A lone leucine supplies the only large hydrophobic side chain in this site on the ribosome-associated translation inhibitor RaiA from Flavobacteriales. It lies near the end of a helix, between a run of arginines and lysines and the small residues of the chain's tip.

RaiA sequence: MQMQIHSIHFDADARLLEFVEHKVGKLNTFHDQIISCEVFLRVEKSDDRDNKVSEVKIHVPGADFFAKRKAPSFEAGIDEVVEAIRRQIRKQKTARLATA

Starting minibinder sequence: SLSEFLEDQAEQFELSLAAIKRMKNPKPYLPQLAKVLLRNYQIYEDASAAGGKEHKEALKAFEKRLDKNWDAFEALWDANQ

Here is the predicted structure of the unmutated complex.
Amino acid sequence: MQMQIHSIHFDADARLLEFVEHKVGKLNTFHDQIISCEVFLRVEKSDDRDNKVSEVKIHVPGADFFAKRKAPSFEAGIDEVVEAIRRQIRKQKTARLATA
Amino acid sequence: SLSEFLEDQAEQFELSLAAIKRMKNPKPYLPQLAKVLLRNYQIYEDASAAGGKEHKEALKAFEKRLDKNWDAFEALWDANQ
């Protein structure tokens, strides 16, 4: 799986990048044919506490999975995004079983 | 209420799973269980999209229960292949 992490208009420190790589990388345990993964991190300019935006796009043969979440931290947002994508993968698998 | 509706949907799946699990041959019924599980997930997605801070705890509880039910379904599926 190829992973590209983009921090938009801010510098992500090494600990954040390691966290993202670890959490997003676990999606390989739920889908063994992931071609690529793109992660987009940005801070919105607002007074809102939930101003950290995390987006992940997963490319697999024949499909893309995508989630976007706002949270007080990138770590919380990535946890939510990864969980959302895991459910999309699981939903696709279950849909194939429903037609079996 | 939304909370009661969500609990009823999860419970109906759990009762169906338990009944099928006790059968001599559960395999023919597993595709229908998968359809019910997908319907519950669609209910979750629709309710989440409608929003409302008031329902956050009920949706979170349903989501967790749905995840456990998915695990149980997958275990039953794997056992009957």

The 81-residue binder meets the site with helices 2 and 3; every residue numbered 83 or above belongs to the target. All structures and binding effects here come from computation rather than measurement. Each trial is compared with the running best, initially the starting design, and its replacements carry forward only if it outperforms that design.

## Trial 1: L38R, D71V

L38R and D71V greatly reduce predicted binding. On binder helix 2, L38 rests against target K91, T94 and A95, while D71 on helix 3 forms a salt bridge with R90. The variant has no reliable pose, perhaps because it gains a positive charge and loses an acid opposite a basic surface.

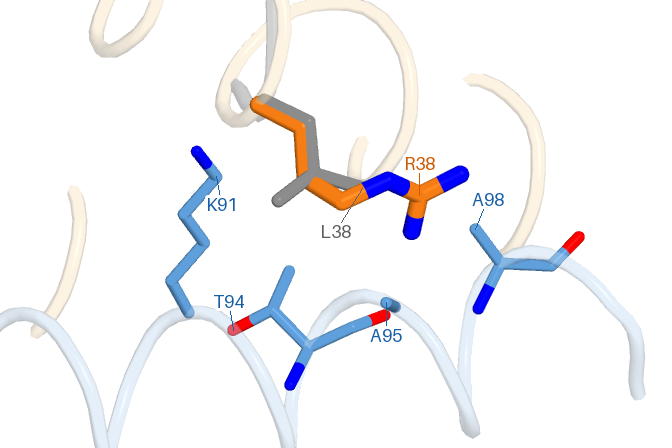
L38R is laid onto the earlier pose near target K91, T94, A95 and A98, with the old side chain gray, the new one orange and the target's residues blue. These views use one predicted model apiece and draw its polar contacts as dashes; some don't hold up in repeat predictions, and the text doesn't count them.

## Trial 2: A34Q, E63W, W70E

With A34Q, E63W and W70E, the binder underperforms badly in silico. Originally A34 touches target A98, E63 pairs with R87, and W70 lies against R90 and K91 while hydrogen-bonding to T94. Losing both an ion pair and a broad aromatic surface may explain why no clear arrangement emerges.

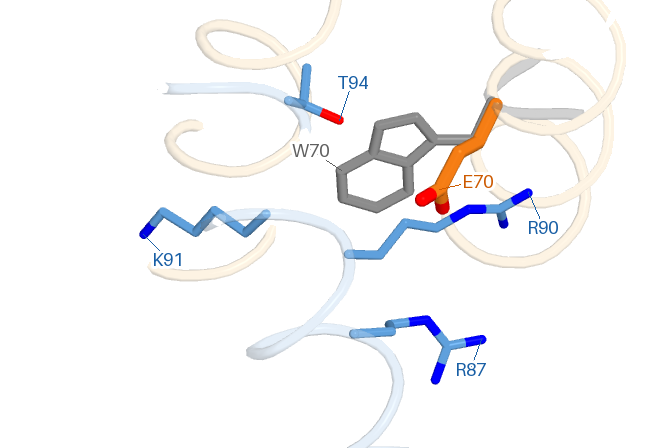
W70E is overlaid on the earlier pose beside target R87, R90, K91 and T94.

## Trial 3: L38K, Y41I, F73M

Combining L38K, Y41I and F73M sharply reduces predicted binding. The rings of binder Y41 and F73, which cover target R87 and L97 respectively, are removed, and a lysine arrives opposite K91. The new contacts are uncertain, but poorer packing and charge repulsion are both plausible.

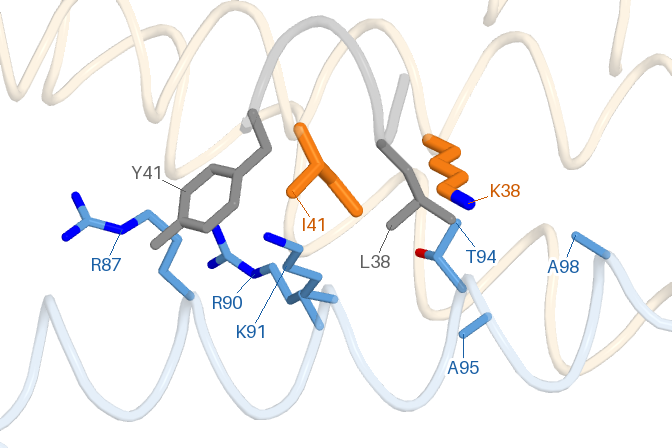
L38K and Y41I appear with target R87, R90, K91, T94, A95 and A98.

## Trial 4: A34L, Y41L, E63N

The A34L, Y41L and E63N variant underperforms by a wide margin in silico. Target R87 loses both its aromatic neighbor at 41 and its acidic partner at 63, while leucine may crowd the spot where alanine meets A98. The binder cannot be placed with confidence.

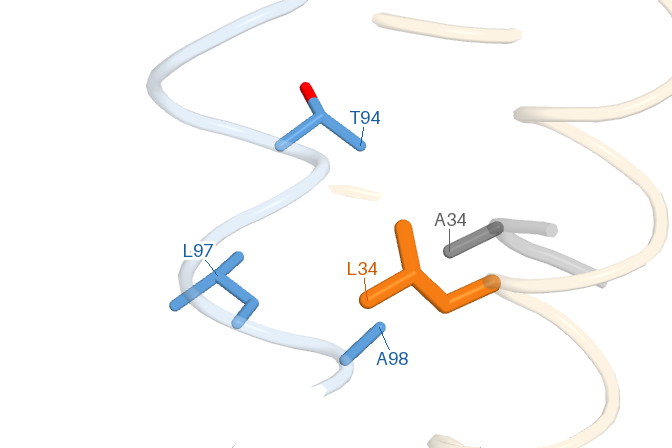
A34L is shown with target T94, L97 and A98.

## Trial 5: A34M, E74Q

After A34M and E74Q, predicted binding is much reduced. Methionine adds length opposite target A98, and glutamine lacks the charge behind the salt bridge from E74 to target R90. Either could account for the poorly defined complex.

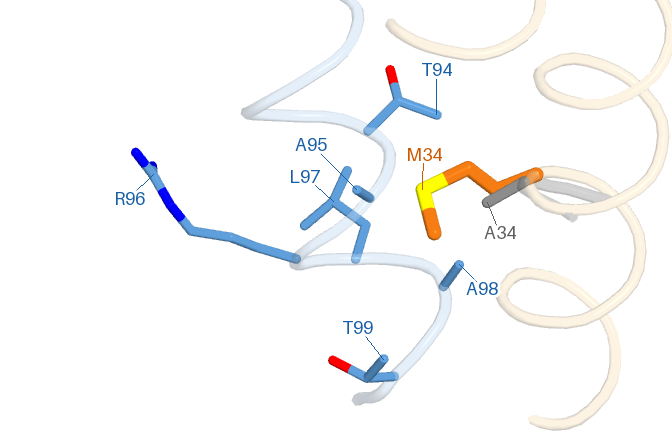
A34M is superimposed on the earlier pose along target T94 through T99.

## Trial 6: L38A, W77Y

L38A with W77Y reduces predicted binding. Both shrink a packing side chain, one facing target K91, T94 and A95, the other facing L97. No dependable pose results, and the two effects cannot be separated here.

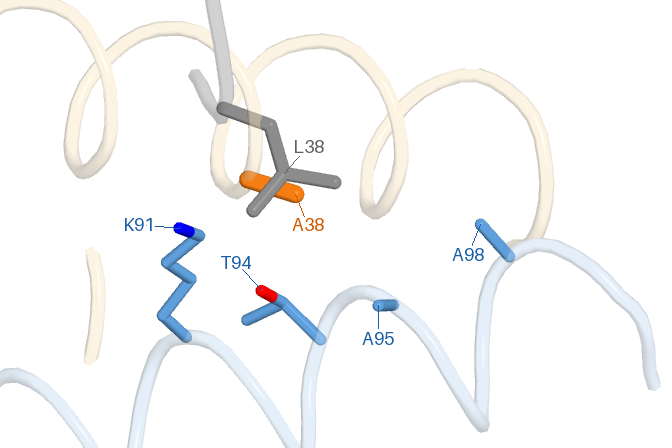
L38A appears beside target K91, T94, A95 and A98.

## Trial 7: A34G, D67H

A binder carrying A34G and D67H underperforms severely in silico. D67 bridges to target R86 and R87 despite the nearby acid E83, a role that mostly neutral histidine is unlikely to fill. Glycine removes the methyl group touching A98 and may loosen helix 2. The new interface is unresolved.

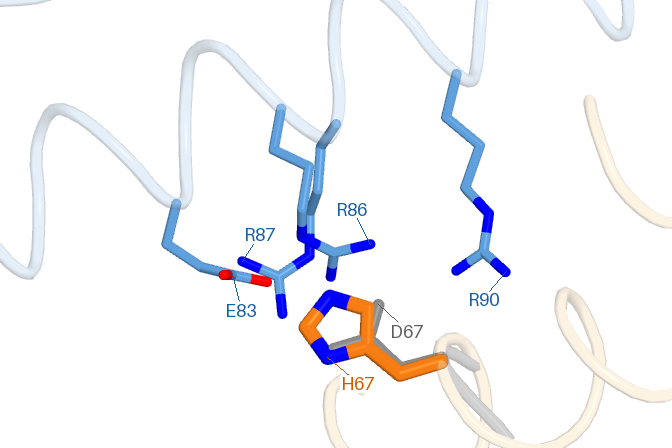
D67H is laid onto the earlier pose near target E83, R86, R87 and R90.

## Trial 8: L37K, E74W

L37K and E74W leave predicted binding greatly reduced. Binder L37 only grazes target T94, whereas E74 pairs with R90. Both replacements make the binder more positive, which probably suits this site poorly, though no trustworthy pose shows how.

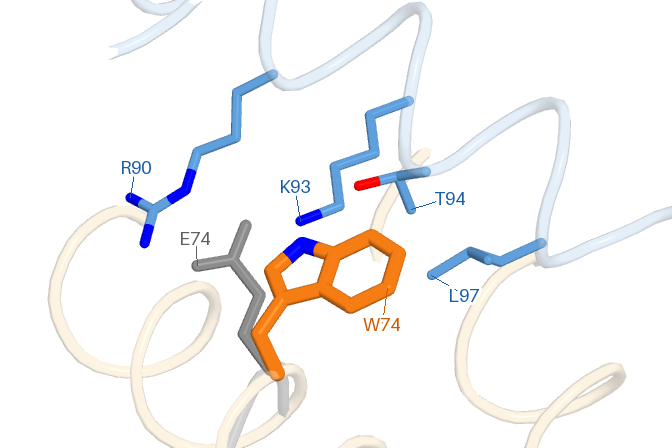
E74W is overlaid on the earlier pose with target R90, K93, T94 and L97.

## Trial 9: P31L, L38E, W70Q

Together, P31L, L38E and W70Q strongly reduce predicted binding. P31 touches target A98, and L38 and W70 flank T94. The variant finds no convincing fit, suggesting that this middle stretch prefers nonpolar partners even with basic residues nearby.

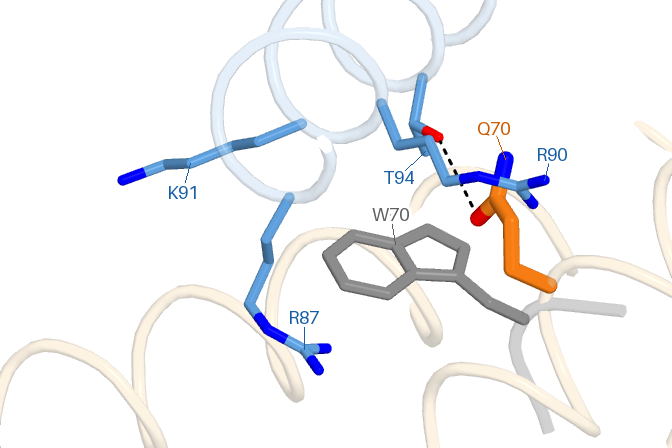
W70Q is drawn with target R87, R90, K91 and T94.

## Trial 10: Q42V, F73P

Q42V paired with F73P underperforms heavily in silico. Binder Q42 merely brushes target K91, but F73 lies against L97. Proline removes that ring and may distort helix 3, a likely reason the binder's placement becomes uncertain.

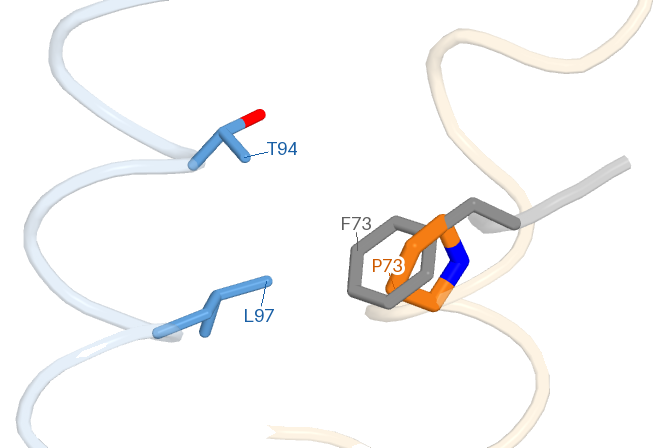
F73P is superimposed on the earlier pose beside target T94 and L97.

## Trial 11: L38A, K56S, E63D

With L38A, K56S and E63D, predicted binding is improved, and all three enter the running best. A38 keeps target T94 and A95 but no longer reaches K91. D63 retains the salt bridge to R87 without glutamate's packing, and position 56 has no steady target contact in either form.

Elsewhere, binder A34, L37 and Y41 gain packing against target L97, T94 and R90 respectively, while the W70 hydrogen bond and D71 salt bridge disappear. Shorter side chains may let helix 2 settle closer, although no single replacement can take the credit.

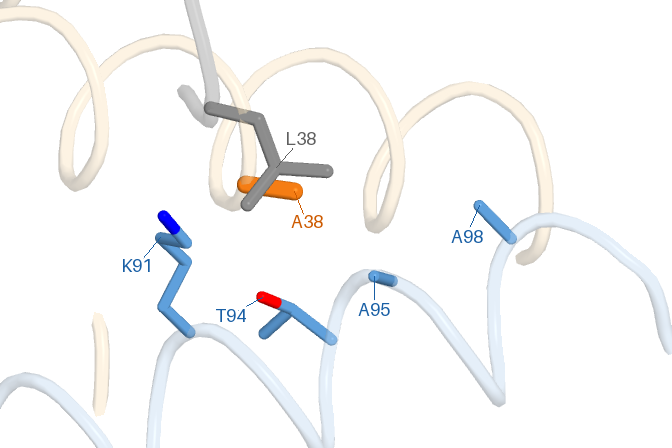
L38A is shown against target K91, T94, A95 and A98.

## Trial 12: Y44Q, W77R

Y44Q and W77R sharply reduce predicted binding. In the running best, Y44 leans on target R87 and W77 on L97. The variant lacks a credible pose, plausibly because both ends of the interface lose a ring and arginine makes a poor partner for leucine.

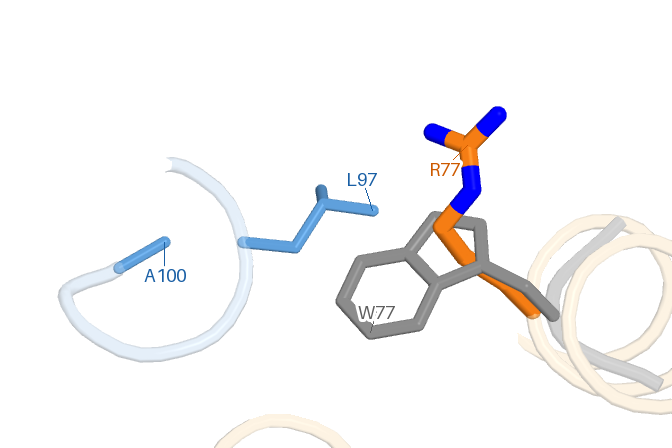
W77R appears with target L97 and A100.

## Trial 13: Q42F, D67R, F73G

The combination of Q42F, D67R and F73G underperforms greatly in silico. It removes the groups that hydrogen-bond to target K91, bridge to R86 and R90, and cover L97. No new contacts can be assigned, but an arginine facing other arginines is likely to be repelled.

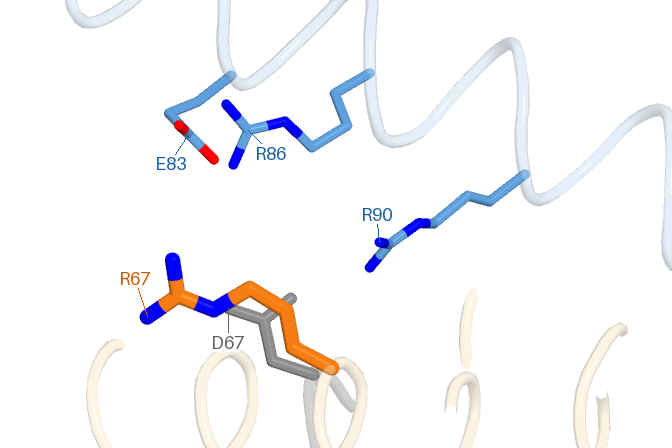
D67R is drawn beside target E83, R86 and R90.

## Trial 14: D63Q, W70Q

With D63Q and W70Q, predicted binding is much reduced. D63 pairs with target R87, and W70 now spans R90, K93 and T94. Glutamine offers neither a charge nor an aromatic face, which may be why the complex is left ill defined.

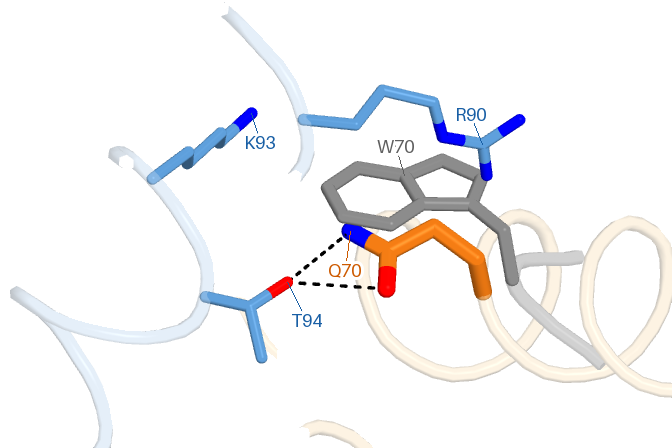
W70Q is shown with target R90, K93 and T94.

## Trial 15: K35R, Y44F, W77V

The K35R, Y44F and W77V variant underperforms in silico. Where K35 hardly reaches target A98, R35 lies against it and hydrogen-bonds to its backbone. F44 preserves the contact with R87, and binder Q42 gains packing against K91. However, V77 loses the hold on target L97, and A38 loses A95. These losses appear to outweigh the added contacts.

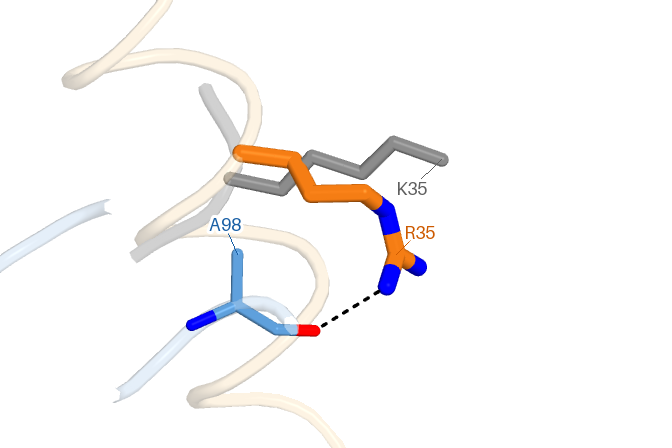
K35R appears next to target A98.

## Trial 16: P31I, D63Q, W77M

P31I, D63Q and W77M reduce predicted binding severely. They alter the side chains touching target A98 and L97 and neutralize a partner of R87. Without a reliable pose, the contacts cannot say which matters most.

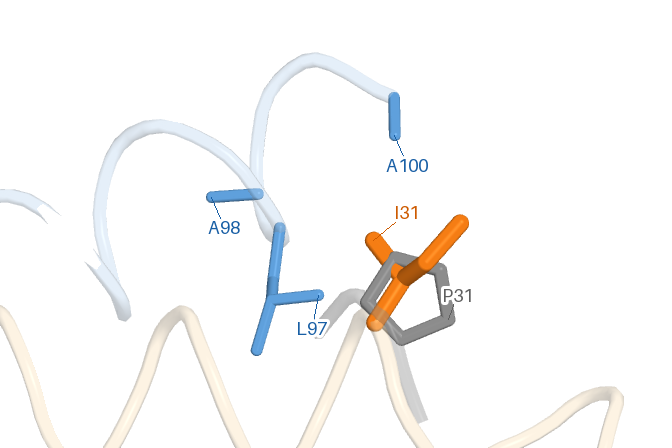
P31I is drawn with target L97, A98 and A100.

## Trial 17: A34T, D63W

Given A34T and D63W, the binder underperforms badly in silico. A34 nestles among target T94, L97 and A98, where branched threonine may not fit, and tryptophan cannot reproduce the salt bridge from D63 to R87. The resulting geometry is uncertain.

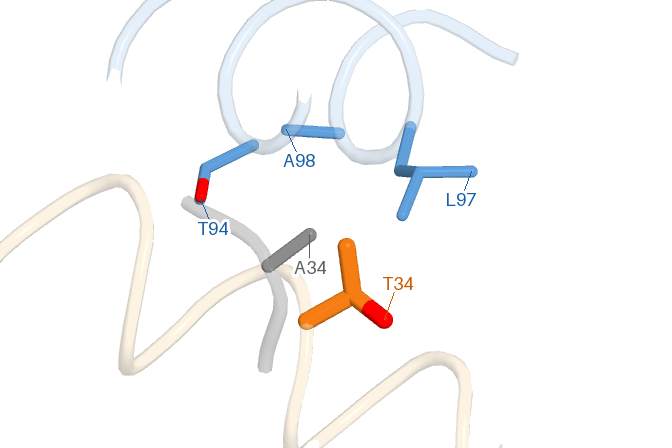
A34T is shown among target T94, L97 and A98.

## Trial 18: S56K, W70F

The S56K and W70F variant outperforms the running best in silico and takes its place. Position 56 returns to lysine, still without steady target contact. F70 keeps tryptophan's packing against target R90 and T94 but gives up K93. Binder Q42 gains packing against K91, and D71 recovers its salt bridge to R90. The smaller ring may accommodate these neighbors better, though its effect is not isolated.

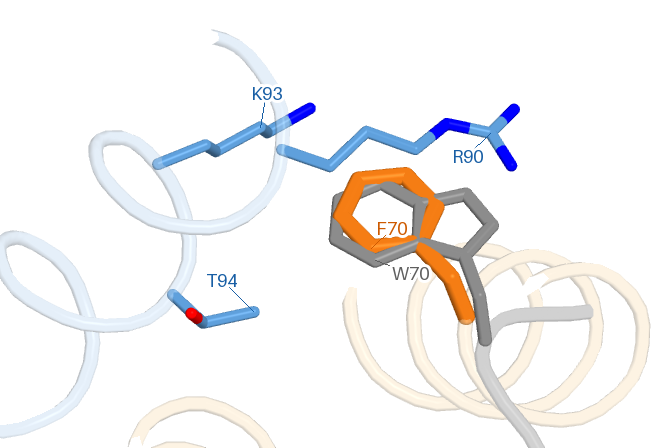
W70F appears beside target R90, K93 and T94.

## Trial 19: A34L, D63V

A34L and D63V greatly reduce predicted binding. A34 fits against target L97 and A98, while D63 now pairs with both R86 and R87. Crowding at one position and lost charge at the other could each explain the absence of a clear pose.

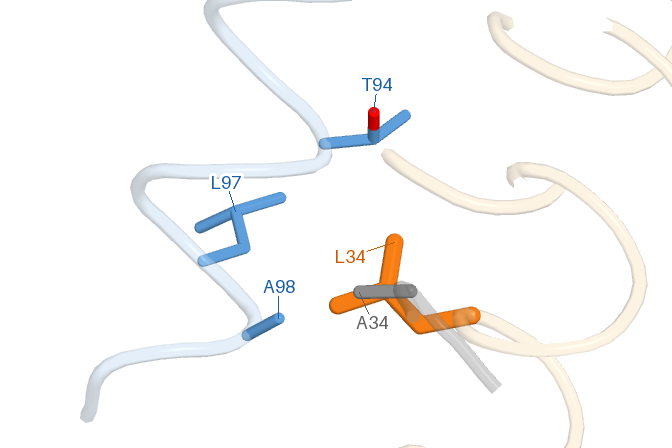
A34L is drawn near target T94, L97 and A98.

## What the site favors

The best design overall comes from trial 18: SLSEFLEDQAEQFELSLAAIKRMKNPKPYLPQLAKVLARNYQIYEDASAAGGKEHKEALKAFDKRLDKNFDAFEALWDANQ

It differs from the start by L38A, E63D and W70F, and far outperforms it in silico, with a confidently modelled interface.

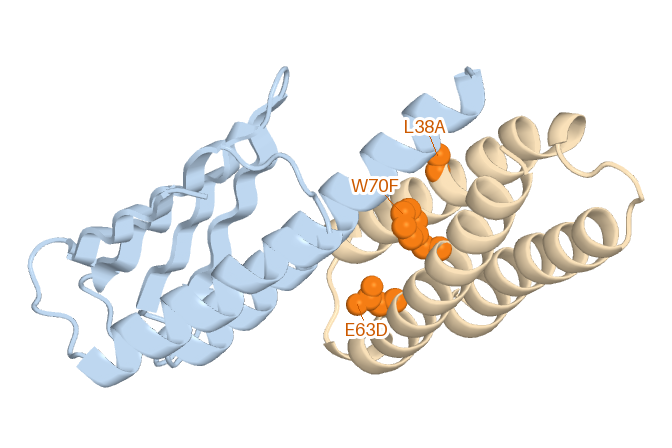
The final complex shows the target in pale blue and the binder in pale orange, with side chains that differ from the start as orange spheres.

The predictions favor acids opposite the target's basic stretch: binder D63 for R86 and R87, D67 for R86 and R90, D71 for R90, E74 for K93, and E45 for K91, which also hydrogen-bonds to Q42. Long basic side chains offer packing surface too, used here by the rings of binder Y41, Y44 and F70. Farther along, the favored pattern places alanines at 34 and 38 close to the target helix, L37 against T94, P31 against A98, and the large aromatics F73 and W77 around L97.

The same predictions argue against bulk at 34, charge at 38, polar side chains at 70, and loss of the acids or of the large rings at 73 and 77. Because every trial combines replacements, these preferences are inferred from patterns across variants.